Student: The target is prefoldin subunit 4 from Paramecium: MKFTSTDNIEVDRQDQQKINSFSRFNLQYHELIRLNQARKDELTRLSDGKDEMELMEDDEKIPYKFGDSFVRVSVEKARTLIDEQVVQIKKQFEEDTKKIEETLKQMNNLKAKLYAKFGSQINLDDE

The starting binder is this nanobody: QVQLQESGGGLVQAGGSLRLSCAASGNTSSIIGMGWYRQAPGKEREFVAAITVVDITHYADSVKGRFTISRDNAKNTVYLQMNSLKPEDTAVYYCASNFGSYWGQGTQVTVSS

A model of the two together, with the target as the first chain:
Amino acid sequence: MKFTSTDNIEVDRQDQQKINSFSRFNLQYHELIRLNQARKDELTRLSDGKDEMELMEDDEKIPYKFGDSFVRVSVEKARTLIDEQVVQIKKQFEEDTKKIEETLKQMNNLKAKLYAKFGSQINLDDE
Amino acid sequence: QVQLQESGGGLVQAGGSLRLSCAASGNTSSIIGMGWYRQAPGKEREFVAAITVVDITHYADSVKGRFTISRDNAKNTVYLQMNSLKPEDTAVYYCASNFGSYWGQGTQVTVSS
Repeated sequence: MKFTSTDNIEVDRQDQQKINSFSRFNLQYHELIRLNQARKDELTRLSDGKDEMELMEDDEKIPYKFGDSFVRVSVEKARTLIDEQVVQIKKQFEEDTKKIEETLKQMNNLKAKLYAKFGSQINLDDE
Repeated sequence: QVQLQESGGGLVQAGGSLRLSCAASGNTSSIIGMGWYRQAPGKEREFVAAITVVDITHYADSVKGRFTISRDNAKNTVYLQMNSLKPEDTAVYYCASNFGSYWGQGTQVTVSS
């Protein structure tokens, strides 16, 4: 958030509140993007894990991560656990995508109001 | 930083079809979705379609059933297949990533009667 050095338009309390709200929404937007990027990476890791198991027998035992621990499970059980994780991760991705869209709408609304008052004297773009 | 390059715009008669492409480069690992917006002269930019990296799609009501968005996972490219085009579809079409974080320069689509 940057102002140019001019004396033409004063920033009042309501303007400062809009600027603060925009900053909070901008942080939330970037946090949600990061969460969904991490979910994208996790889905890739799970897919790679399933591909590695295709050459194994269903009853073969492999280490599977539960929280901070590893438990030996059958390949058949591991595939089932991976499929369940994929469903949950995609659900979370969709929910936070909706929040991203809502957050951008709020940011754009605030941006429009601030640019209408301050014009080129304010820059709300990301660095 | 993400760079977006649109292609495939042009002049087409009503009832015809066009396929737009948008290729992303730069920090493409940051992309979780891509989409299309359009702006006709004297109008505000409006949403057309979007697709996420988990293949969830969204469409504006005005284009449902006529337009299809898709992506090529390996090439960081999205496509907009536009069928049954109408004169009111005439606009500059912009590619956007992450719901408007980055924008392309736009490609003109003109639908003649």

How does it sit?

Tutor: It lies against the target's helices. Numbered sequentially, its CDR1 residue Ile32 rests on target Ile33, Asn36 and Gln37. In CDR2, Thr52, Val53 and Val54 gather around target Phe93, while Phe99 in CDR3 meets target Thr97, Ile100, Glu101 and Leu104. All structures and outcomes here are computed, not measured.

Student: In the first trial, gain, loss or no change from Ile31Leu + Val54Asp?

Tutor: A large predicted loss, with no reliable pose. Originally, Ile31's backbone hydrogen-bonds to target Lys40, and Val54 touches target Leu43 and Phe93. Charged aspartate probably suits those oily neighbours poorly, though neither mutation is tested alone.

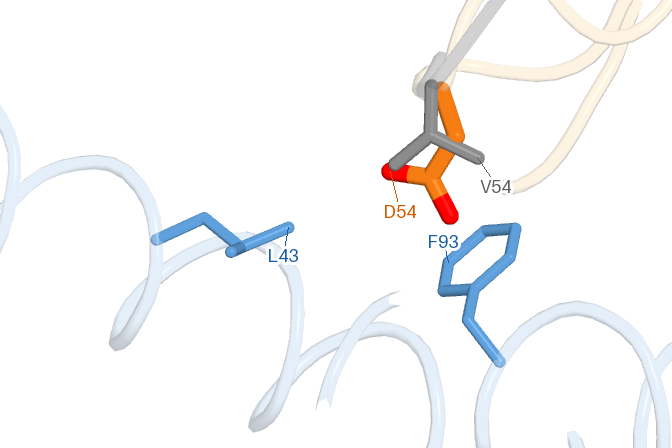
Val54Asp overlaid on the earlier pose, with the old side chain gray, the new orange, and target Leu43 and Phe93 blue. Each close-up shows one of several predicted models, with close polar atoms joined by dashes; the text follows the consensus of the predictions, so the two can differ.

Student: Would you estimate that Ser29Phe + Val54Ile improves, impairs or maintains binding?

Tutor: Likely improves, making this the baseline. Ile54 keeps target Leu43 and Phe93 and adds Lys40 and Lys90, perhaps because its extra carbon reaches their hydrocarbon stems. Phe29 makes a backbone hydrogen bond to target Gln37, which serine only grazed, although binder Ile32 loses that neighbour. Either mutation could be responsible.

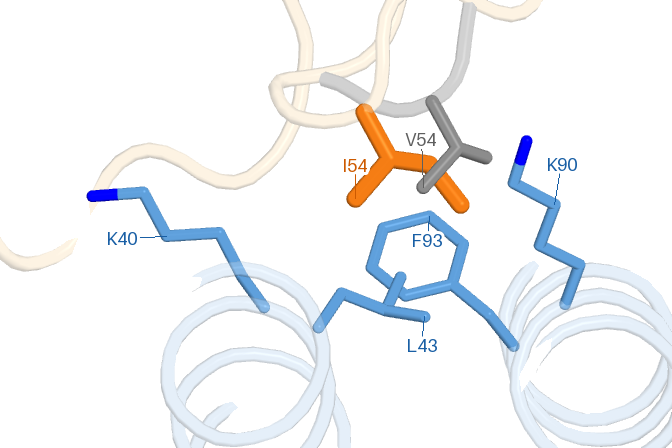
Val54Ile with target Lys40, Leu43, Lys90 and Phe93.

Student: True or false: compared with the baseline, Thr28Ile + Tyr102Val changes binding very little.

Tutor: False; predicted binding deteriorates. Neither position steadily touches the target, before or after. Elsewhere, target Tyr29 switches hydrogen-bond partners from binder Ser101 to Asn98's backbone, and binder Ile32 regains target Gln37. These contacts don't explain the loss.

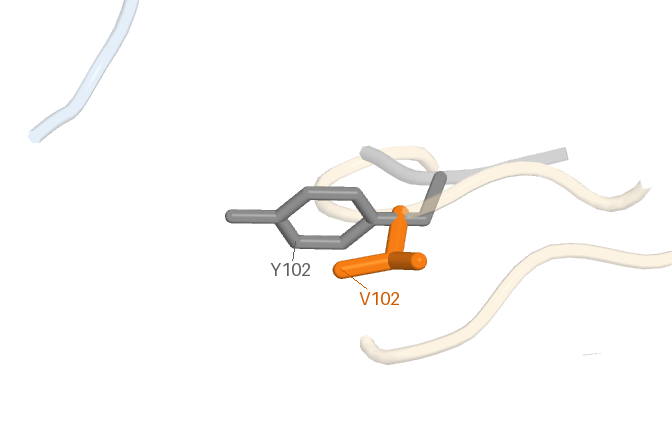
Tyr102Val, with no target residue close enough to draw.

Student: Gain, loss or no change from Val53Glu + Phe99Lys?

Tutor: A large computed loss, leaving the binder's placement uncertain. Val53 normally lies against target Lys40 and Phe93, and Phe99 against target Thr97, Ile100 and Glu101. Opposite charges are nearby, but probably cannot repay the cost of burying new ones.

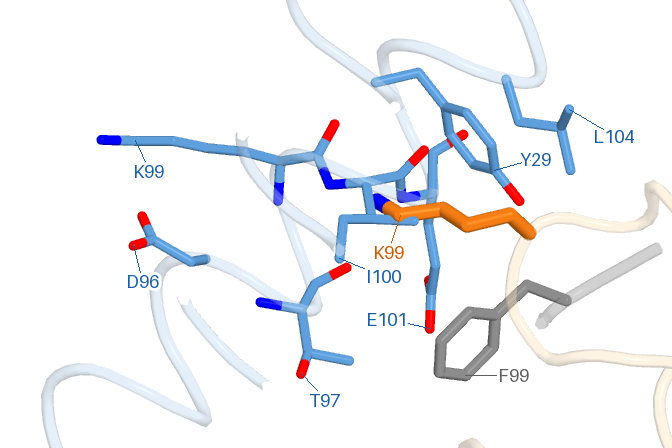
Phe99Lys overlaid on the earlier pose, near target Thr97, Ile100, Glu101 and Leu104.

Student: Should Asn98Ser + Phe99Trp improve, impair or maintain binding?

Tutor: It is predicted to impair it severely, and no convincing pose emerges. Serine may be too short to preserve Asn98's contact with target Ile33, while tryptophan, though aromatic, may be too bulky for Phe99's place.

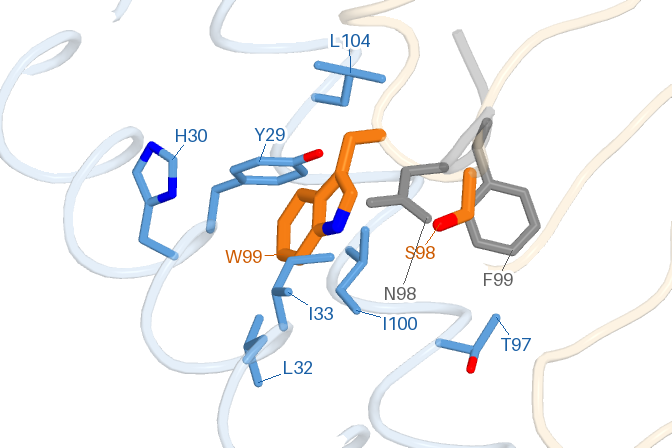
Asn98Ser + Phe99Trp overlaid on the earlier pose, near target Tyr29, Ile33, Thr97 and Ile100.

Student: True or false: Ile54Val + Phe99Lys makes little difference.

Tutor: False; modelled binding deteriorates sharply, without a dependable pose. Valine may give up Ile54's reach to target Lys40 and Lys90, but the starting design accommodates it. That makes the charged replacement for Phe99's ring the stronger suspect.

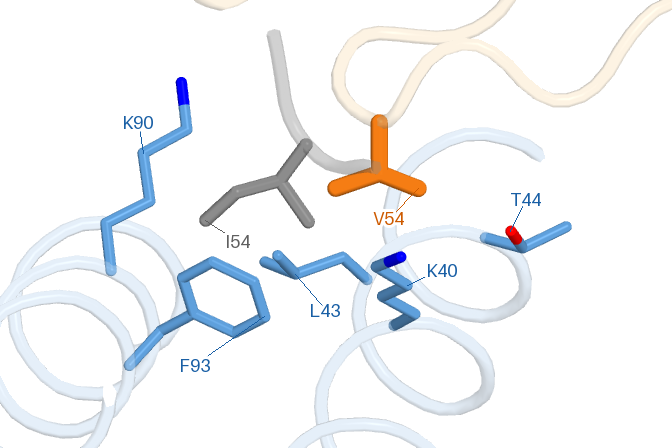
Ile54Val with target Lys40, Leu43, Thr44, Lys90 and Phe93.

Student: Gain, loss or no change from Phe29Ile + Ser30Leu?

Tutor: A predicted gain, and both join the baseline. Ile29 keeps the backbone bond to target Gln37 and now also nestles against it, while Leu30 only brushes target His30 and Ile33. Elsewhere, binder Ile31 and Asn98 gain hydrogen bonds to target Gln37 and Tyr29 respectively, and binder Ile32 trades target Asn36 for Ile100. The loops may simply settle better.

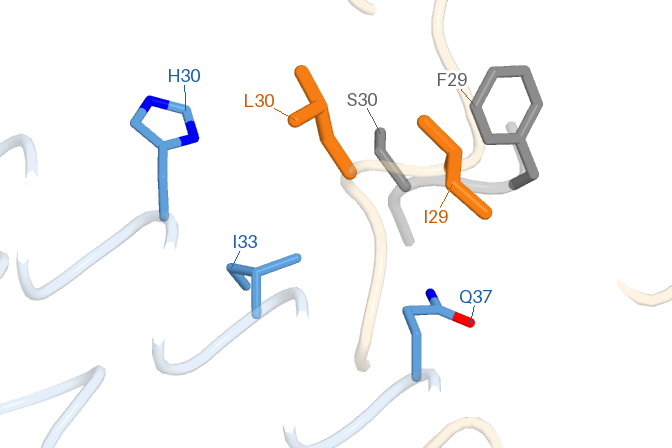
Phe29Ile + Ser30Leu with target His30, Ile33 and Gln37.

Student: What is your estimate for Thr52Asn + Phe99Leu: improved, impaired or maintained binding?

Tutor: Likely impaired. Asn52 keeps target Phe93 and adds a hydrogen bond to Glu94. However, Leu99 retains only target Glu101, losing Thr97, Ile100 and Leu104, and binder Ile32 also leaves target Ile100. Hydrophobicity alone seems a poor substitute for a broad ring.

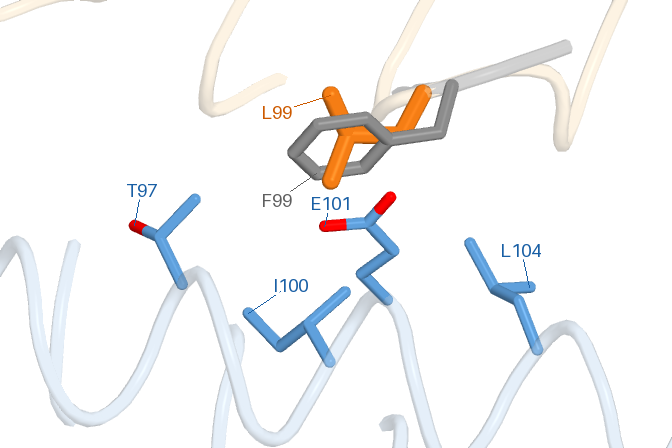
Phe99Leu with target Thr97, Ile100, Glu101 and Leu104.

Student: True or false: Ile31Asn + Phe99His leaves binding much the same.

Tutor: False; predicted binding falls steeply, and the pose is unresolved. Ile31 bonds to target Gln37 through its backbone, so its side chain may matter for loop shape. Histidine is smaller and more polar than phenylalanine, probably a poorer partner for target Ile100 and Leu104.

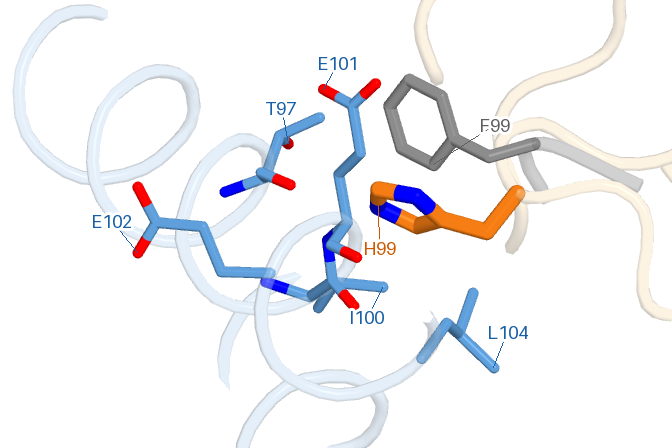
Phe99His overlaid on the earlier pose, near target Thr97, Ile100, Glu101 and Leu104.

Student: And Ile31Val + Phe99His: gain, loss or no change?

Tutor: Another large predicted loss, again without a trustworthy pose. Keeping binder position 31 hydrophobic and branched doesn't rescue the pairing with histidine, though valine could carry its own cost.

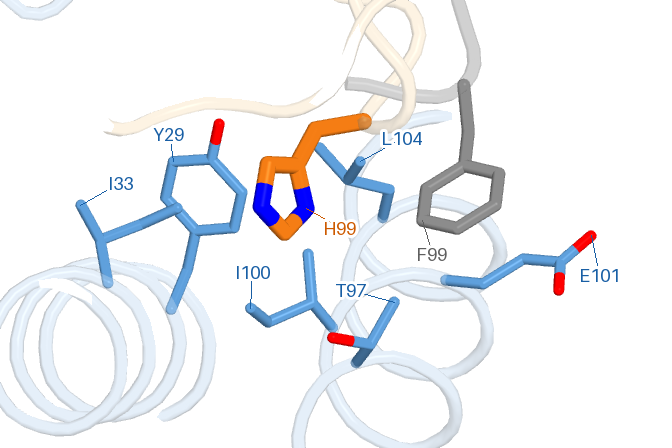
Phe99His overlaid on the earlier pose, near target Tyr29, Ile33, Ile100 and Leu104.

Student: Would Ile32Val + Thr52Ala improve, impair or maintain binding?

Tutor: It is expected to impair it greatly, with no clear placement. In the baseline, Ile32 touches target Ile33, Gln37 and Ile100, and Thr52 touches target Phe93. Shortening both plausibly leaves gaps under the two loops.

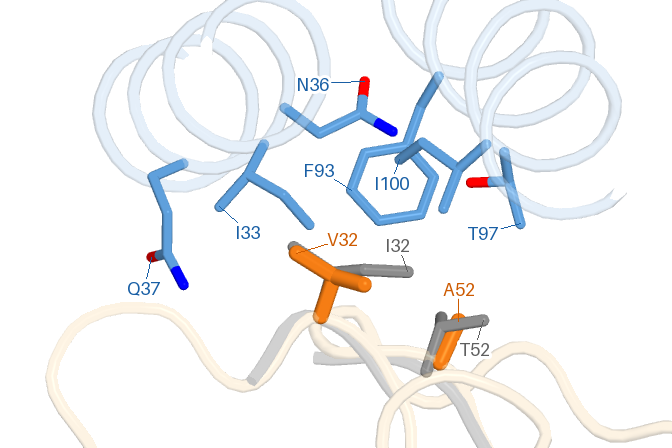
Ile32Val + Thr52Ala overlaid on the earlier pose, near target Ile33, Gln37, Phe93 and Ile100.

Student: True or false: Leu30Met + Gly33Lys changes binding very little.

Tutor: False; computed binding improves, and this becomes the baseline. Where leucine skimmed the surface, Met30 settles against target Tyr29, His30 and Ile33, perhaps thanks to its longer, flexible chain. Binder Lys33, like the glycine, has no steady contact, but an indirect contribution remains possible.

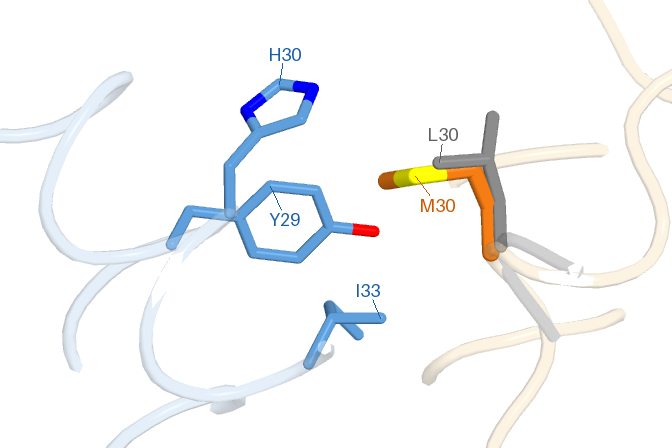
Leu30Met with target Tyr29, His30 and Ile33.

Student: Gain, loss or no change from Val53Lys + Phe99Gln?

Tutor: A large modelled loss, with no reliable pose. Lysine would bring positive charge where Val53 meets target Lys40 and Phe93, and glutamine would put a polar amide beside target Ile100 and Leu104. Both look unfavorable.

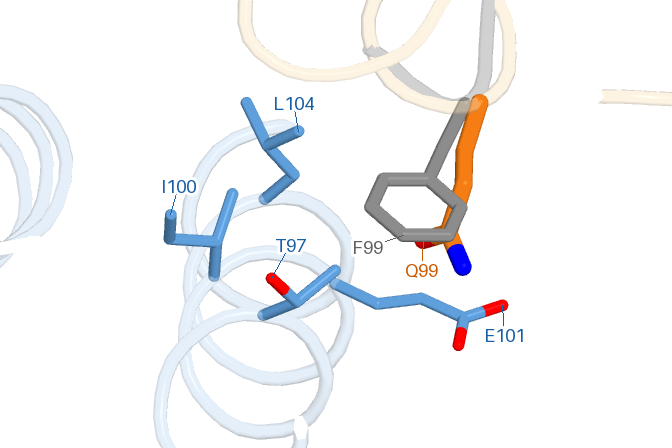
Phe99Gln overlaid on the earlier pose, near target Thr97, Ile100, Glu101 and Leu104.

Student: Estimate whether Met30Val + Phe99Tyr improves, impairs or maintains binding.

Tutor: Likely impairs, by a wide margin. Val30 loses target His30 and scarcely reaches Tyr29 and Ile33. Tyr99 keeps target Thr97 and Glu101 but loses Ile100 and Leu104. Valine may be too short, and tyrosine's hydroxyl may displace the ring.

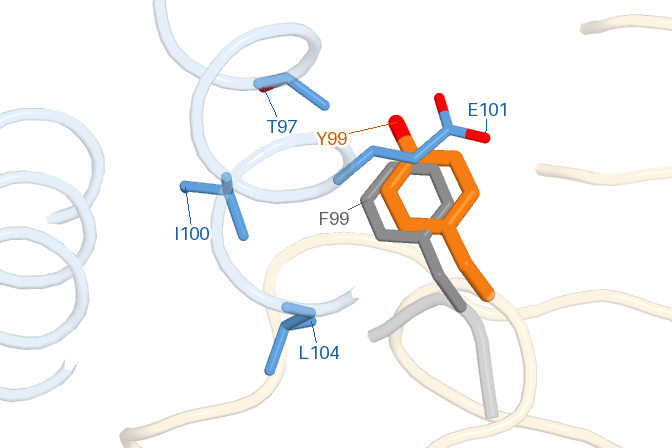
Phe99Tyr with target Thr97, Ile100, Glu101 and Leu104.

Student: True or false: Ile32Trp + Ile54Gly hardly affects binding.

Tutor: False; predicted binding is far weaker, and the pose is uncertain. Tryptophan may crowd Ile32's site at target Ile33, Asn36 and Gln37, while glycine removes the side chain that spans target Lys40, Leu43, Lys90 and Phe93.

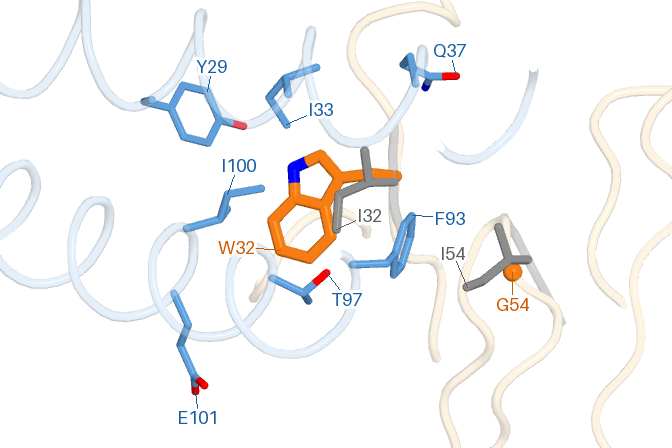
Ile32Trp + Ile54Gly overlaid on the earlier pose, near target Ile33, Gln37 and Phe93.

Student: Gain, loss or no change from Ile29Gln + Phe99His?

Tutor: A predicted loss. Gln29 keeps the backbone bond to target Gln37 but not the packing, and His99 merely grazes target Leu104. A new salt bridge from binder Lys33 to target Glu101 apparently cannot compensate. Since histidine allows a pose here, the earlier Ile31 mutations may have done harm too.

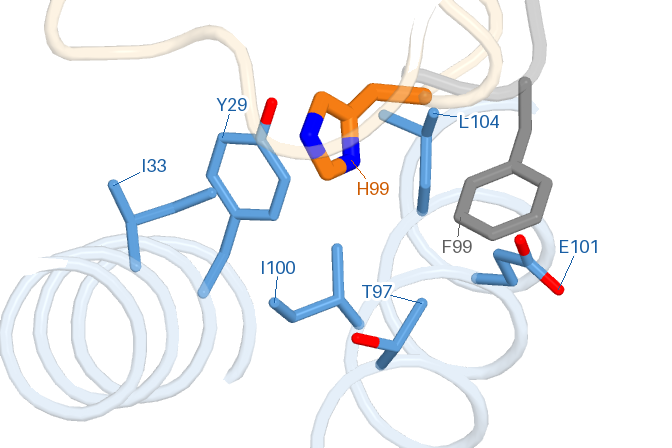
Phe99His with target Thr97, Ile100, Glu101 and Leu104.

Student: Do you expect Ile32Tyr + Phe99Met to improve, impair or maintain binding?

Tutor: Likely impair. Tyr32 keeps target Ile33 but trades Asn36 and Gln37 for Thr97, Ile100 and Glu101, while Met99 holds only target Glu101. Binder Lys33 again forms its salt bridge, but Ile29 loses its packing with target Gln37, and Met30 with target Tyr29. A ring supplied from CDR1 seems not to replace Phe99.

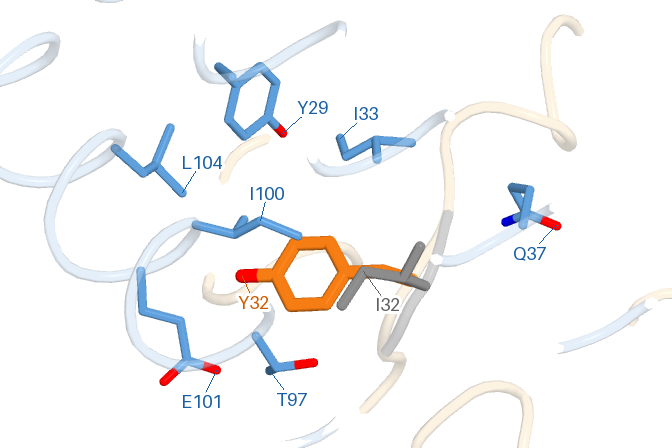
Ile32Tyr with target Ile33, Gln37, Thr97, Ile100 and Glu101.

Student: Which design is best overall?

Tutor: The one carrying Ser29Ile + Ser30Met + Gly33Lys + Val54Ile, with a confidently modelled interface and far better predicted binding than the start: QVQLQESGGGLVQAGGSLRLSCAASGNTIMIIKMGWYRQAPGKEREFVAAITVIDITHYADSVKGRFTISRDNAKNTVYLQMNSLKPEDTAVYYCASNFGSYWGQGTQVTVSS

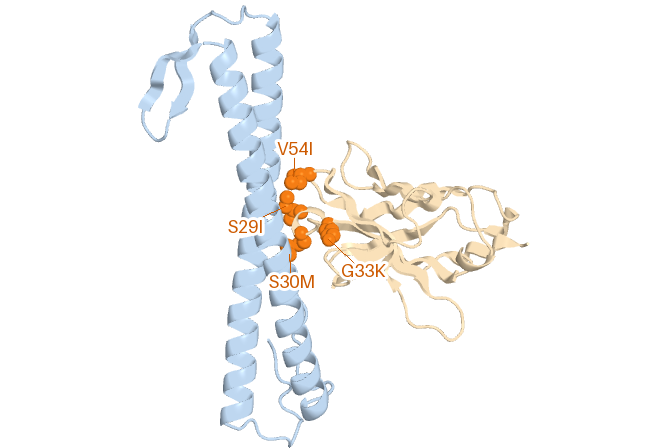
The final complex, with the target pale blue, the binder pale orange and the mutated side chains as orange spheres.

Student: So what does this target want from a binder?

Tutor: The predictions favor closely fitted hydrophobic side chains, although paired mutations leave individual credit uncertain. In CDR1, that means Ile29 against target Gln37, flexible Met30 across target Tyr29, His30 and Ile33, and Ile31 and Ile32 retained. In CDR2, it means branched Thr52, Val53 and Ile54 around target Phe93. In CDR3, it means Phe99 beside target Ile100 and Leu104, since every variant replacing it fares worse, even with another aromatic. They disfavor charges at binder positions 53, 54 and 99, resizing Ile32, and giving up packing for a hydrogen bond or salt bridge.